# A minibinder against an Advenella adenylyltransferase

The binder covers a largely helical surface of a protein adenylyltransferase from Advenella, a strip of nonpolar and small polar side chains bordered by loops and acidic residues. The target chain may be a single domain of the full protein. All structures and effects on binding described here come from evaluating computer-modelled interfaces, and none has been measured.

Target sequence: MAKYSSSPDSYVYPGTDVLINKEGIKDAATLCIAESNSYLFASAALKAHPVKGNFDFNHLQQIHQRLFGDLYEWAGQARTVDISKGTSRFANHQYIEQSARQLLRQLQDENYLRDQQADTISERAAHYLGELNAIHPFRDGNGRATRHFIGQLVKEAGYAIQWENISQQQMTDAAILSFHGDVSELASLIKDNLKALTVRK

Starting minibinder, 87 residues: MDKLRRLLKRDLYFLYKEFVEENPDEKEEEYLEIVLEIVRNGLDKIKDEKEKKKYVEVALEAYIEIQKQFGVPVKEENIERFKKLLE

Modelled complex:
Amino acid sequence: MAKYSSSPDSYVYPGTDVLINKEGIKDAATLCIAESNSYLFASAALKAHPVKGNFDFNHLQQIHQRLFGDLYEWAGQARTVDISKGTSRFANHQYIEQSARQLLRQLQDENYLRDQQADTISERAAHYLGELNAIHPFRDGNGRATRHFIGQLVKEAGYAIQWENISQQQMTDAAILSFHGDVSELASLIKDNLKALTVRK
Amino acid sequence: MDKLRRLLKRDLYFLYKEFVEENPDEKEEEYLEIVLEIVRNGLDKIKDEKEKKKYVEVALEAYIEIQKQFGVPVKEENIERFKKLLE
């Protein structure tokens, strides 16, 4: 569960850093376990039955809903507060939908990265991953939802990103660079862990 | 722990239904491997040894209950795999 700064923050129980949730869990350690369990089960189910969509913002929202909807009423909804992490200030909440739609229209114009070579896939996937990270549309769970979205996009373009071979520290370092406009580390991480898929029916 | 028990049962039920029910012969072992890995990850977040034992007991009870709901016998060897998470 990622830590964000927000003021005021209507998403947490008063006087705490604990996200308001459907089960009324107010203990941070208990919620951490419950969310981790719920996410991992939802992630497995999502892999078996992917969201059907056109990789627009609604598609990303549906992924987030599938992953976090069992615990959070706000799952799948753009946040209504501004958030930051360290020195990274994410998109103003009033512009989340506009920014996401504009970005993902660009993806449509690139034909969802289909018919592209591995190097191009890696560079463009890193671009969209980094830009979605800079928007950070949800109160929490942005990284996990974005990786699922990009993973599905790339899979439908003929490649699998092996996220399990990329450490949390590598992702954090690359995400920090991408936030400052340098996607080269994200692109390298994806390229080094990209597997061409055999087409199957 | 009561909330974790309820949520774990719910998660196990829906995963079985979505992942295993239509292909049980192919998916039962893969399902159990997913469940055990998730329980192990949860154990890593618990510091107290008594709470770790309780958590594994809760997870095993949930697994048995869900297998019974879907009419699947629980093998003794698979029960032992939960107990081995405490080693």
């Amino acid at each position: 569960m990622a830590k964000y700064s927000s003021s005021p923050d209507s998403y947490v129980y008063p006087g705490t850093d604990v996200l308001i949730n459907k089960e009324g869990i107010k203990d941070a350690a208990t919620l951490c376990i419950a969310e981790s369990n719920s996410y991992l089960f939802a992630s497995a189910a999502l892999k078996a039955h992917p969201v059907k969509g056109n990789f627009d913002f609604n598609h990303l929202q549906q992924i987030h809903q599938r992953l976090f909807g069992d615990l959070y009423e706000w799952a799948g909804q753009a946040r209504t507060v501004d958030i930051s992490k360290g020195t990274s200030r994410f998109a103003n909440h009033q512009y989340i939908e506009q920014s996401a739609r504009q970005l993902l229209r660009q993806l449509q114009d690139e034909n969802y990265l289909r018919d592209q070579q591995a190097d191009t896939i890696s560079e463009r996937a890193a671009h969209y991953l980094g830009e979605l990270n800079a928007i950070h549309p949800f109160r929490d769970g942005n990284g996990r939802a974005t990786r699922h979205f990009i993973g599905q996009l790339v899979k439908e373009a003929g490649y699998a990103i092996q996220w399990e071979n990329i450490s949390q520290q590598q992702m954090t370092d690359a995400a920090i660079l991408s936030f400052h406009g340098d996607v080269s580390e994200l692109a390298s991480l994806i390229k080094d862990n990209l597997k061409a898929l055999t087409v199957r029916k | 722990m009561d909330k974790l028990r309820r949520l774990l049962k719910r998660d196990l039920y829906f995963l079985y239904k979505e992942f295993v029910e239509e292909n049980p012969d192919e998916k039962e072992e893969e399902y159990l491997e997913i469940v055990l890995e998730i329980v192990r990850n949860g154990l890593d977040k618990i510091k107290d040894e008594k709470e770790k034992k309780k958590y594994v007991e809760v997870a095993l009870e949930a697994y048995i209950e869900i297998q019974k709901q879907f009419g699947v016998p629980v093998k003794e060897e698979n029960i032992e795999r939960f107990k081995k998470l405490l080693e």

In the starting model, the binder's first helix runs from the target's loop residue E23, past F41, to A48 and H49. The second helix lies along target residues C32 to A44, and the third supplies Y55, which reaches the target's I33 and N37. Each design makes one edit to the parent sequence, meaning the most favorable sequence found up to that point.

## The first helix and the binder's outer surface

The first design, L7A, is expected to hurt binding. Leucine at this first-helix position rests against the target's E23, and alanine still reaches that residue. Nearby, the binder's K3 loses its hydrogen bond to the E23 backbone, though it gains contact with the target's G24, and the binder's D11 meets the target's S38. A methyl group probably fills the space beside the loop less well than leucine does. L7 is retained.

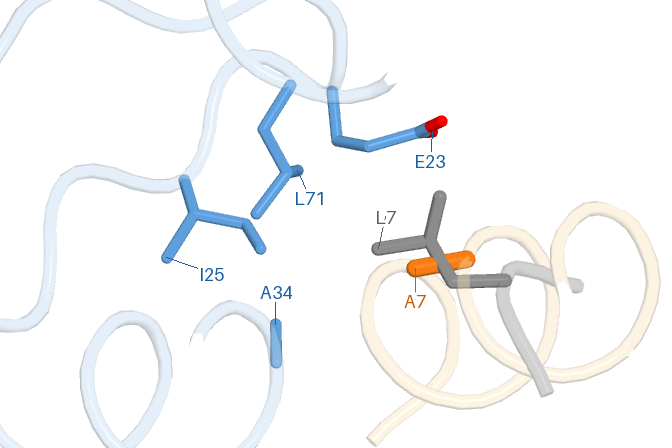
L7A beside target residues E23, I25, A34 and L71, with the old side chain in gray, the new one in orange and the target's residues in blue. Each close-up shows one of several predicted models, with close polar atoms joined by dashes; the text follows the consensus of the predictions, so the two can differ.

In the second helix, E37G is expected to help. Neither the glutamate nor the glycine makes lasting contact with the target, so the contacts do not explain the gain. Removing a negative charge or loosening the helix locally might contribute. The edit enters the parent sequence.

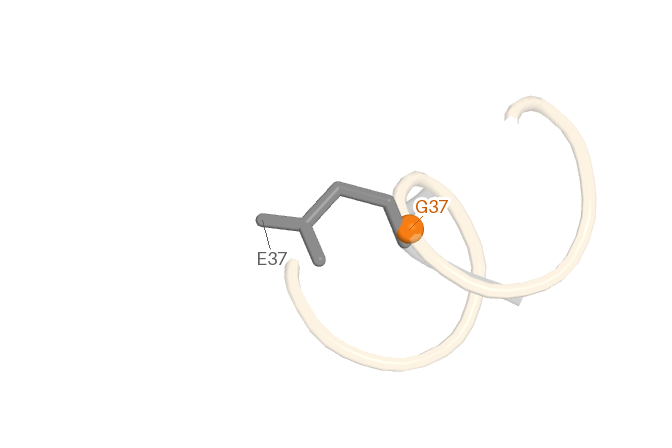
E37G, with no target residue close enough to be drawn.

## The middle of the target helix

Y55F, in the binder's third helix, is expected to hurt a great deal. The tyrosine leans on the target's I33 and hydrogen-bonds to its N37, whereas with phenylalanine the binder cannot be placed reliably. The two side chains differ only by a hydroxyl, which suggests that the bond to N37 helps fix the binder's position. Y55 stays.

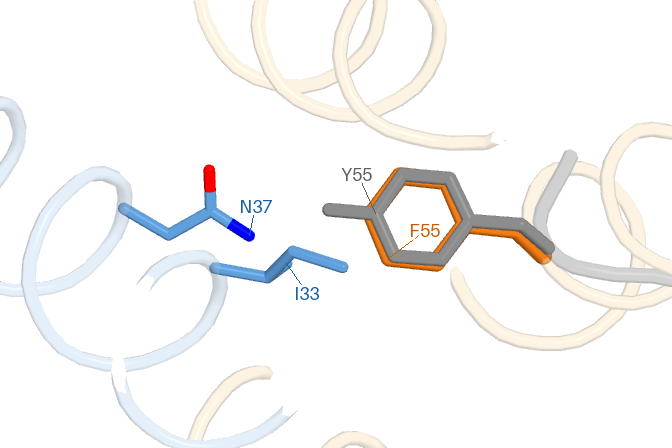
Y55F next to target residues I33 and N37.

The next design carries D11W in the first helix, and it is expected to hurt. The aspartate touches the target's F41 and sits near the like charge of its D70. Tryptophan removes that repulsion, spreads over target residues A34, N37, S38 and F41, and hydrogen-bonds to D70, while the binder's R10 gains a salt bridge to D70. These apparent gains do not account for the outcome, although the large ring may be awkward to accommodate. The edit is dropped.

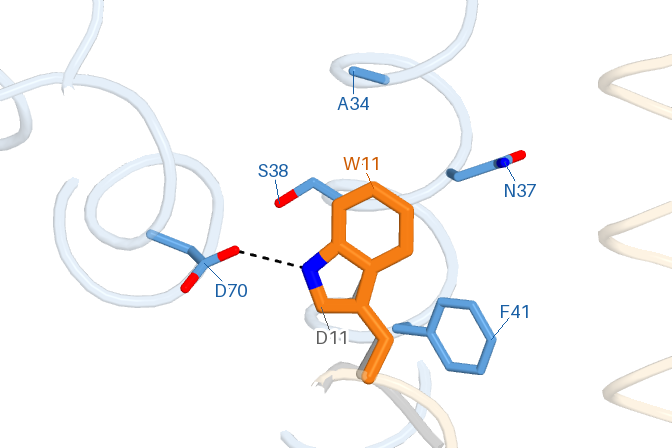
D11W among target residues A34, N37, S38, F41 and D70.

A large loss of binding is expected from L8N. The first-helix leucine only grazes the target's N37 and F41, yet the asparagine variant has no dependable bound arrangement. Leucine may matter mainly for the binder's own hydrophobic packing, which a polar side chain would disturb.

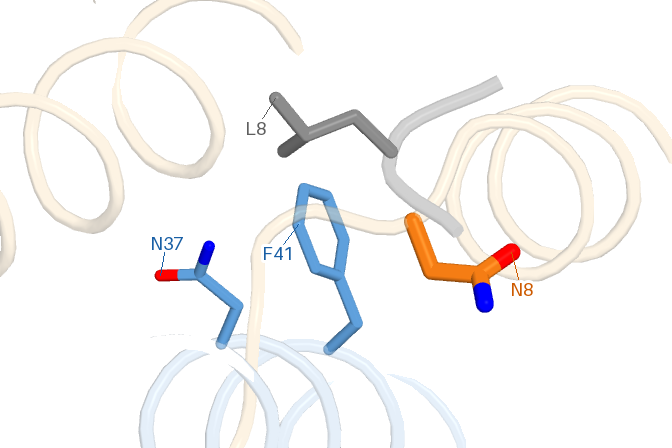
L8N laid onto the earlier design's pose, near target residues N37 and F41.

L8E, at the same position, is also expected to hurt severely. The light contact with the target's N37 and F41 again gives way to an uncertain placement. Charged and neutral polar replacements thus fare alike, consistent with a sheltered site that needs a nonpolar group. The parent sequence keeps L8.

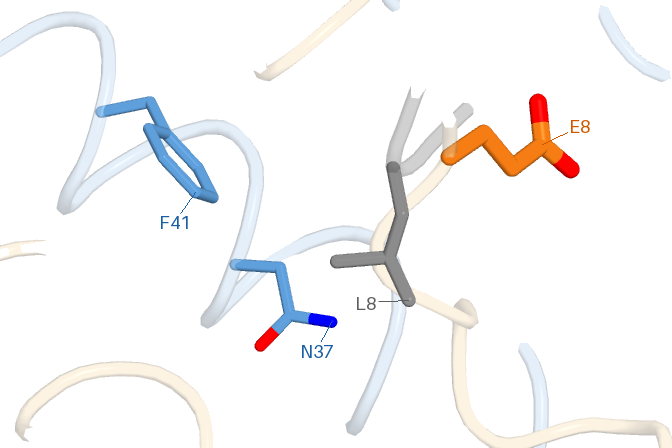
L8E superimposed on the earlier design's pose, with target residues N37 and F41.

## The loop around E23

R6Q is expected to help. The first-helix arginine forms a salt bridge with the target's E23, and glutamine has no persistent partner on the target. In its place, the binder's K3 pairs with E23 and lies against both E23 and I25, giving up a hydrogen bond to the backbone of the target's G24. The glutamate may be better served by this lysine, which also covers some nonpolar surface. R6Q joins E37G in the parent sequence.

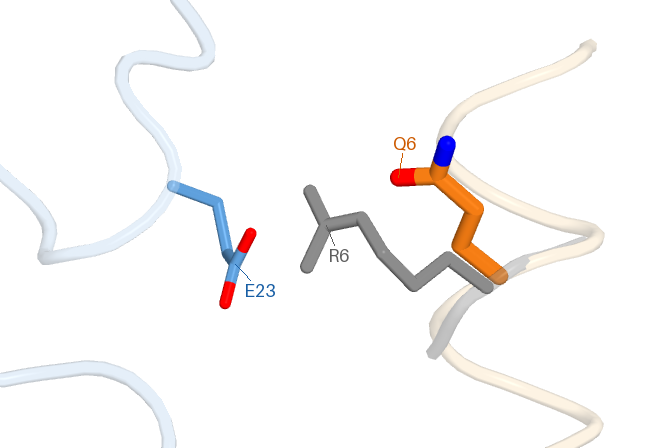
R6Q close to target residue E23.

The neighboring edit L7N is expected to hurt badly. Leucine's contact with the target's E23 is replaced by no well-defined complex at all. Taken with L7A, this suggests that the position needs nonpolar bulk: a small side chain is costly and a polar one more so. The edit is discarded.

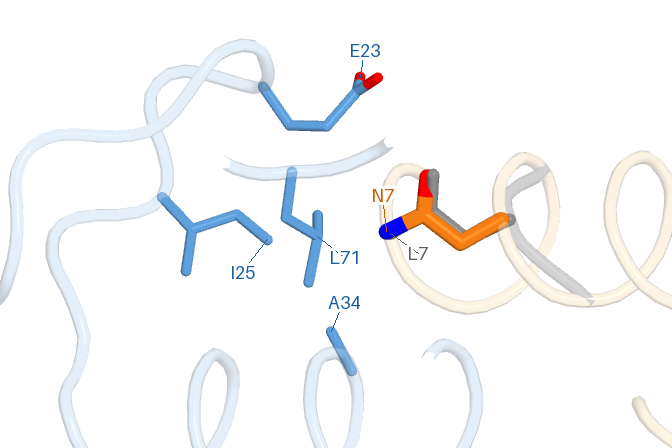
L7N laid onto the earlier design's pose, among target residues E23, I25, A34 and L71.

## Along the target helix from C32 to F41

At the end of the binder's second helix, K45W is expected to hurt substantially. Lysine lies across the target's C32, I33 and S36, and tryptophan touches the same residues. The contacts therefore give no clear reason, but a broad, rigid ring may fit this patch less easily than a flexible chain. K45 is kept.

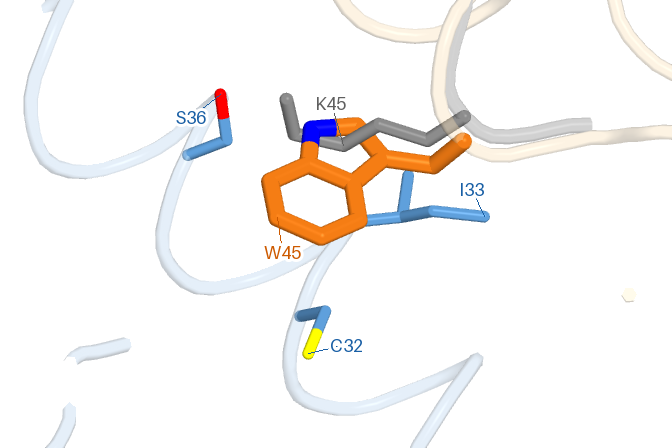
K45W against target residues C32, I33 and S36.

L8N, now made in the parent sequence that includes R6Q, is again expected to hurt greatly. As before, leucine brushes the target's N37 and F41, and asparagine leaves the binder's placement unresolved. The rearrangement at the loop does not appear to relieve the need for a nonpolar residue here, and L8 remains.

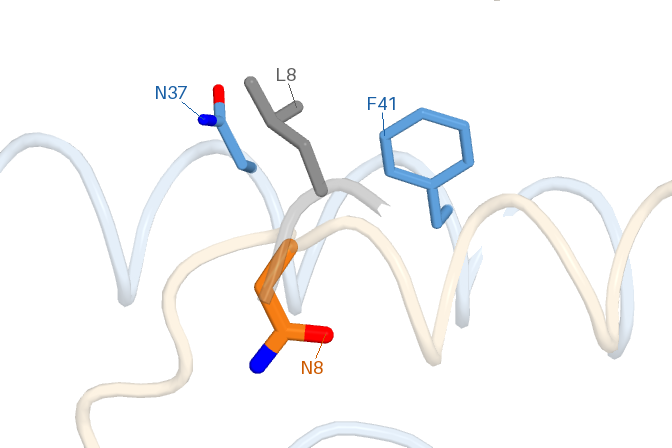
L8N overlaid on the earlier design's pose, beside target residues N37 and F41.

N41S, in the second helix, is expected to make little difference. In the parent sequence, the asparagine hydrogen-bonds to the target's S36 and rests on its L40, while the shorter serine only skims both. These interactions seem to add little, perhaps because water can satisfy the same polar groups. With nothing gained, N41 stays.

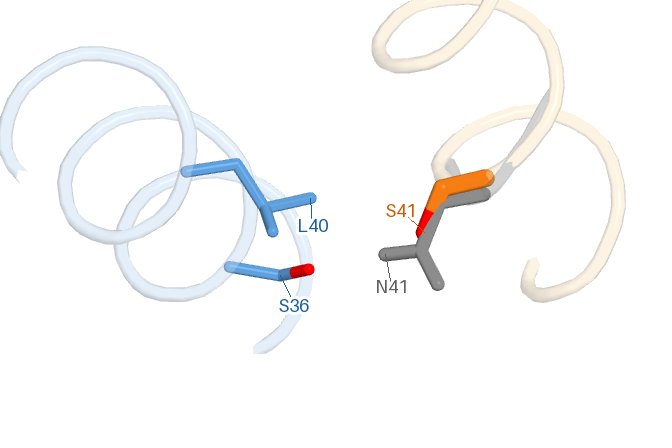
N41S near target residues S36 and L40.

## The first helix between E23 and F41

The design with R10N is expected to hurt considerably. Arginine forms a salt bridge to the target's E23, whereas the short, neutral asparagine holds no regular contact with the target. The binder's K3 also loses its salt bridge to E23, and a new contact between the binder's L7 and the target's L71 does not compensate. Unlike R6, R10 appears to sustain the charge pairing at this loop, and it is retained.

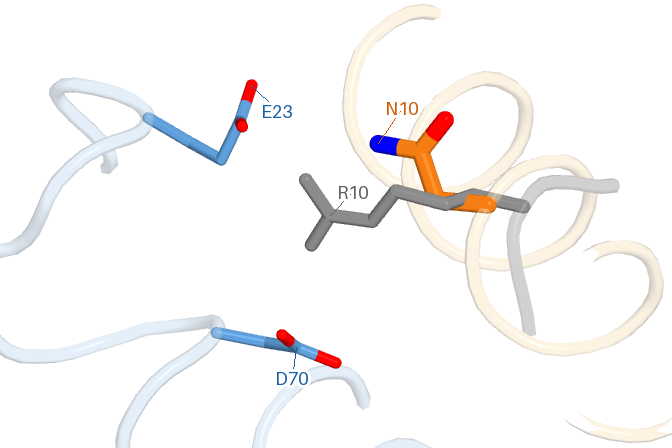
R10N with target residues E23 and D70.

L12M is expected to help. Both leucine and methionine lie against the target's F41, but with methionine the binder's V35, in the second helix, reaches that ring too. The flexible, unbranched side chain may let the two helices close more snugly around the phenylalanine. L12M is carried forward.

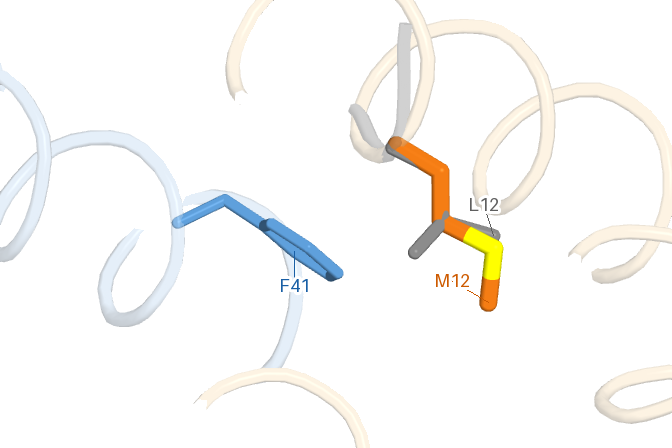
L12M beside target residue F41.

## The second helix

I38Y is expected to hurt sharply. Isoleucine nestles among the target's N37, L40 and F41 at the center of the interface, and with tyrosine no trustworthy complex emerges. The long aromatic side chain is probably too large for this space. I38 is kept.

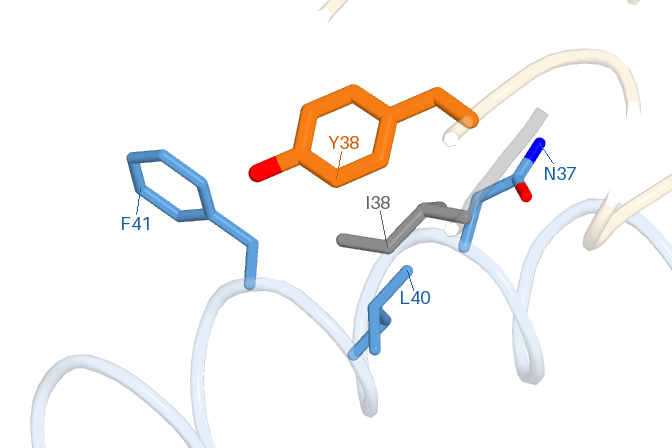
I38Y among target residues N37, L40 and F41.

K45R is expected to leave binding about the same. Arginine keeps lysine's contacts with the target's I33 and S36 but loses the one with C32. Another long, flexible cation evidently serves about as well, and the parent sequence is unchanged.

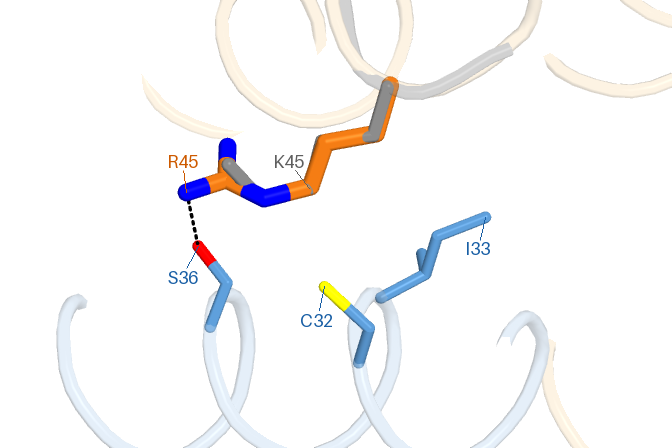
K45R next to target residues C32, I33 and S36.

No appreciable change is expected from K45L either. Leucine covers the target's C32 and I33 but not S36, and the binder's L8 settles against the target's N37. The positive charge thus seems dispensable. Lysine, arginine and leucine may all offer enough aliphatic surface to I33 without the bulk of tryptophan. The edit is not adopted.

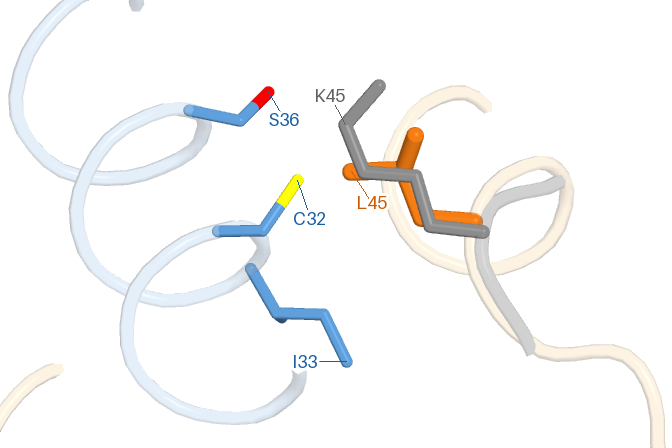
K45L alongside target residues C32, I33 and S36.

The conservative edit I38L is expected to hurt. Leucine keeps contact with the target's N37 and F41 but loses L40. The binder's N41 gains hydrogen bonds to the target's N37 and S36 backbone, and the backbone of the binder's G42 also bonds to N37. Meanwhile, the binder's L4 parts from the target's A34, M12 leaves the target's F41, and D11 moves away from the target's D70. The binder seems to shift, trading nonpolar contact for polar bonds. Together with I38Y, this points to a site that suits isoleucine's particular shape, and I38 stays.

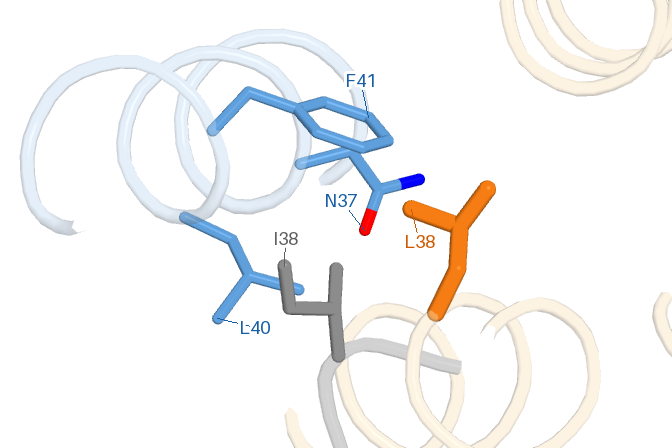
I38L with target residues N37, L40 and F41.

## The resulting interface

The best design combines R6Q, L12M and E37G. It is predicted to bind far better than the starting sequence, and its interface is modelled with confidence.

Final sequence: MDKLRQLLKRDMYFLYKEFVEENPDEKEEEYLEIVLGIVRNGLDKIKDEKEKKKYVEVALEAYIEIQKQFGVPVKEENIERFKKLLE

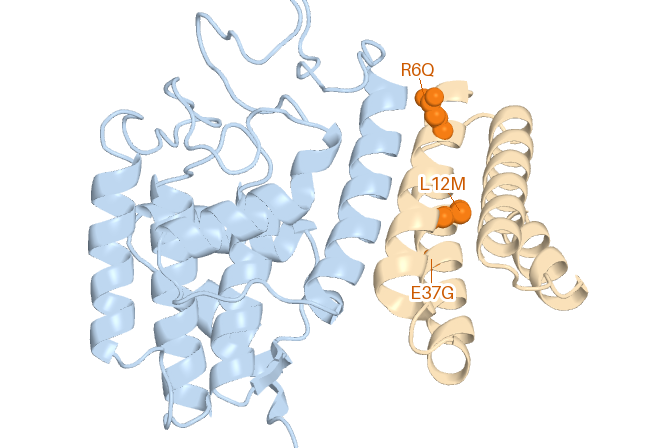
The whole final complex, with the target in pale blue, the binder in pale orange and the side chains that differ from the start as orange spheres.

The predictions favor a binder that surrounds the target's F41 with well-fitted aliphatic side chains: methionine at 12 and isoleucine at 38, accompanied by L15 and V35, which were not varied. They favor tyrosine at binder position 55, whose hydroxyl can bond to the target's N37, and leucine at 7 and 8. At the target's E23, the preferred arrangement pairs the binder's R10 and K3 with the glutamate and leaves a neutral glutamine at 6. Away from the target, glycine is preferred to glutamate at 37, for reasons that remain unclear.

There is more freedom at binder position 41, which accepts asparagine or serine, and at 45, which accepts lysine, arginine or leucine. The predictions argue against polar residues at 7 and 8, alanine at 7, and loss of the arginine at 10 or the hydroxyl at 55. They also disfavor leucine at 38 and large aromatic rings at 11, 38 and 45, even where such a ring touches more of the target.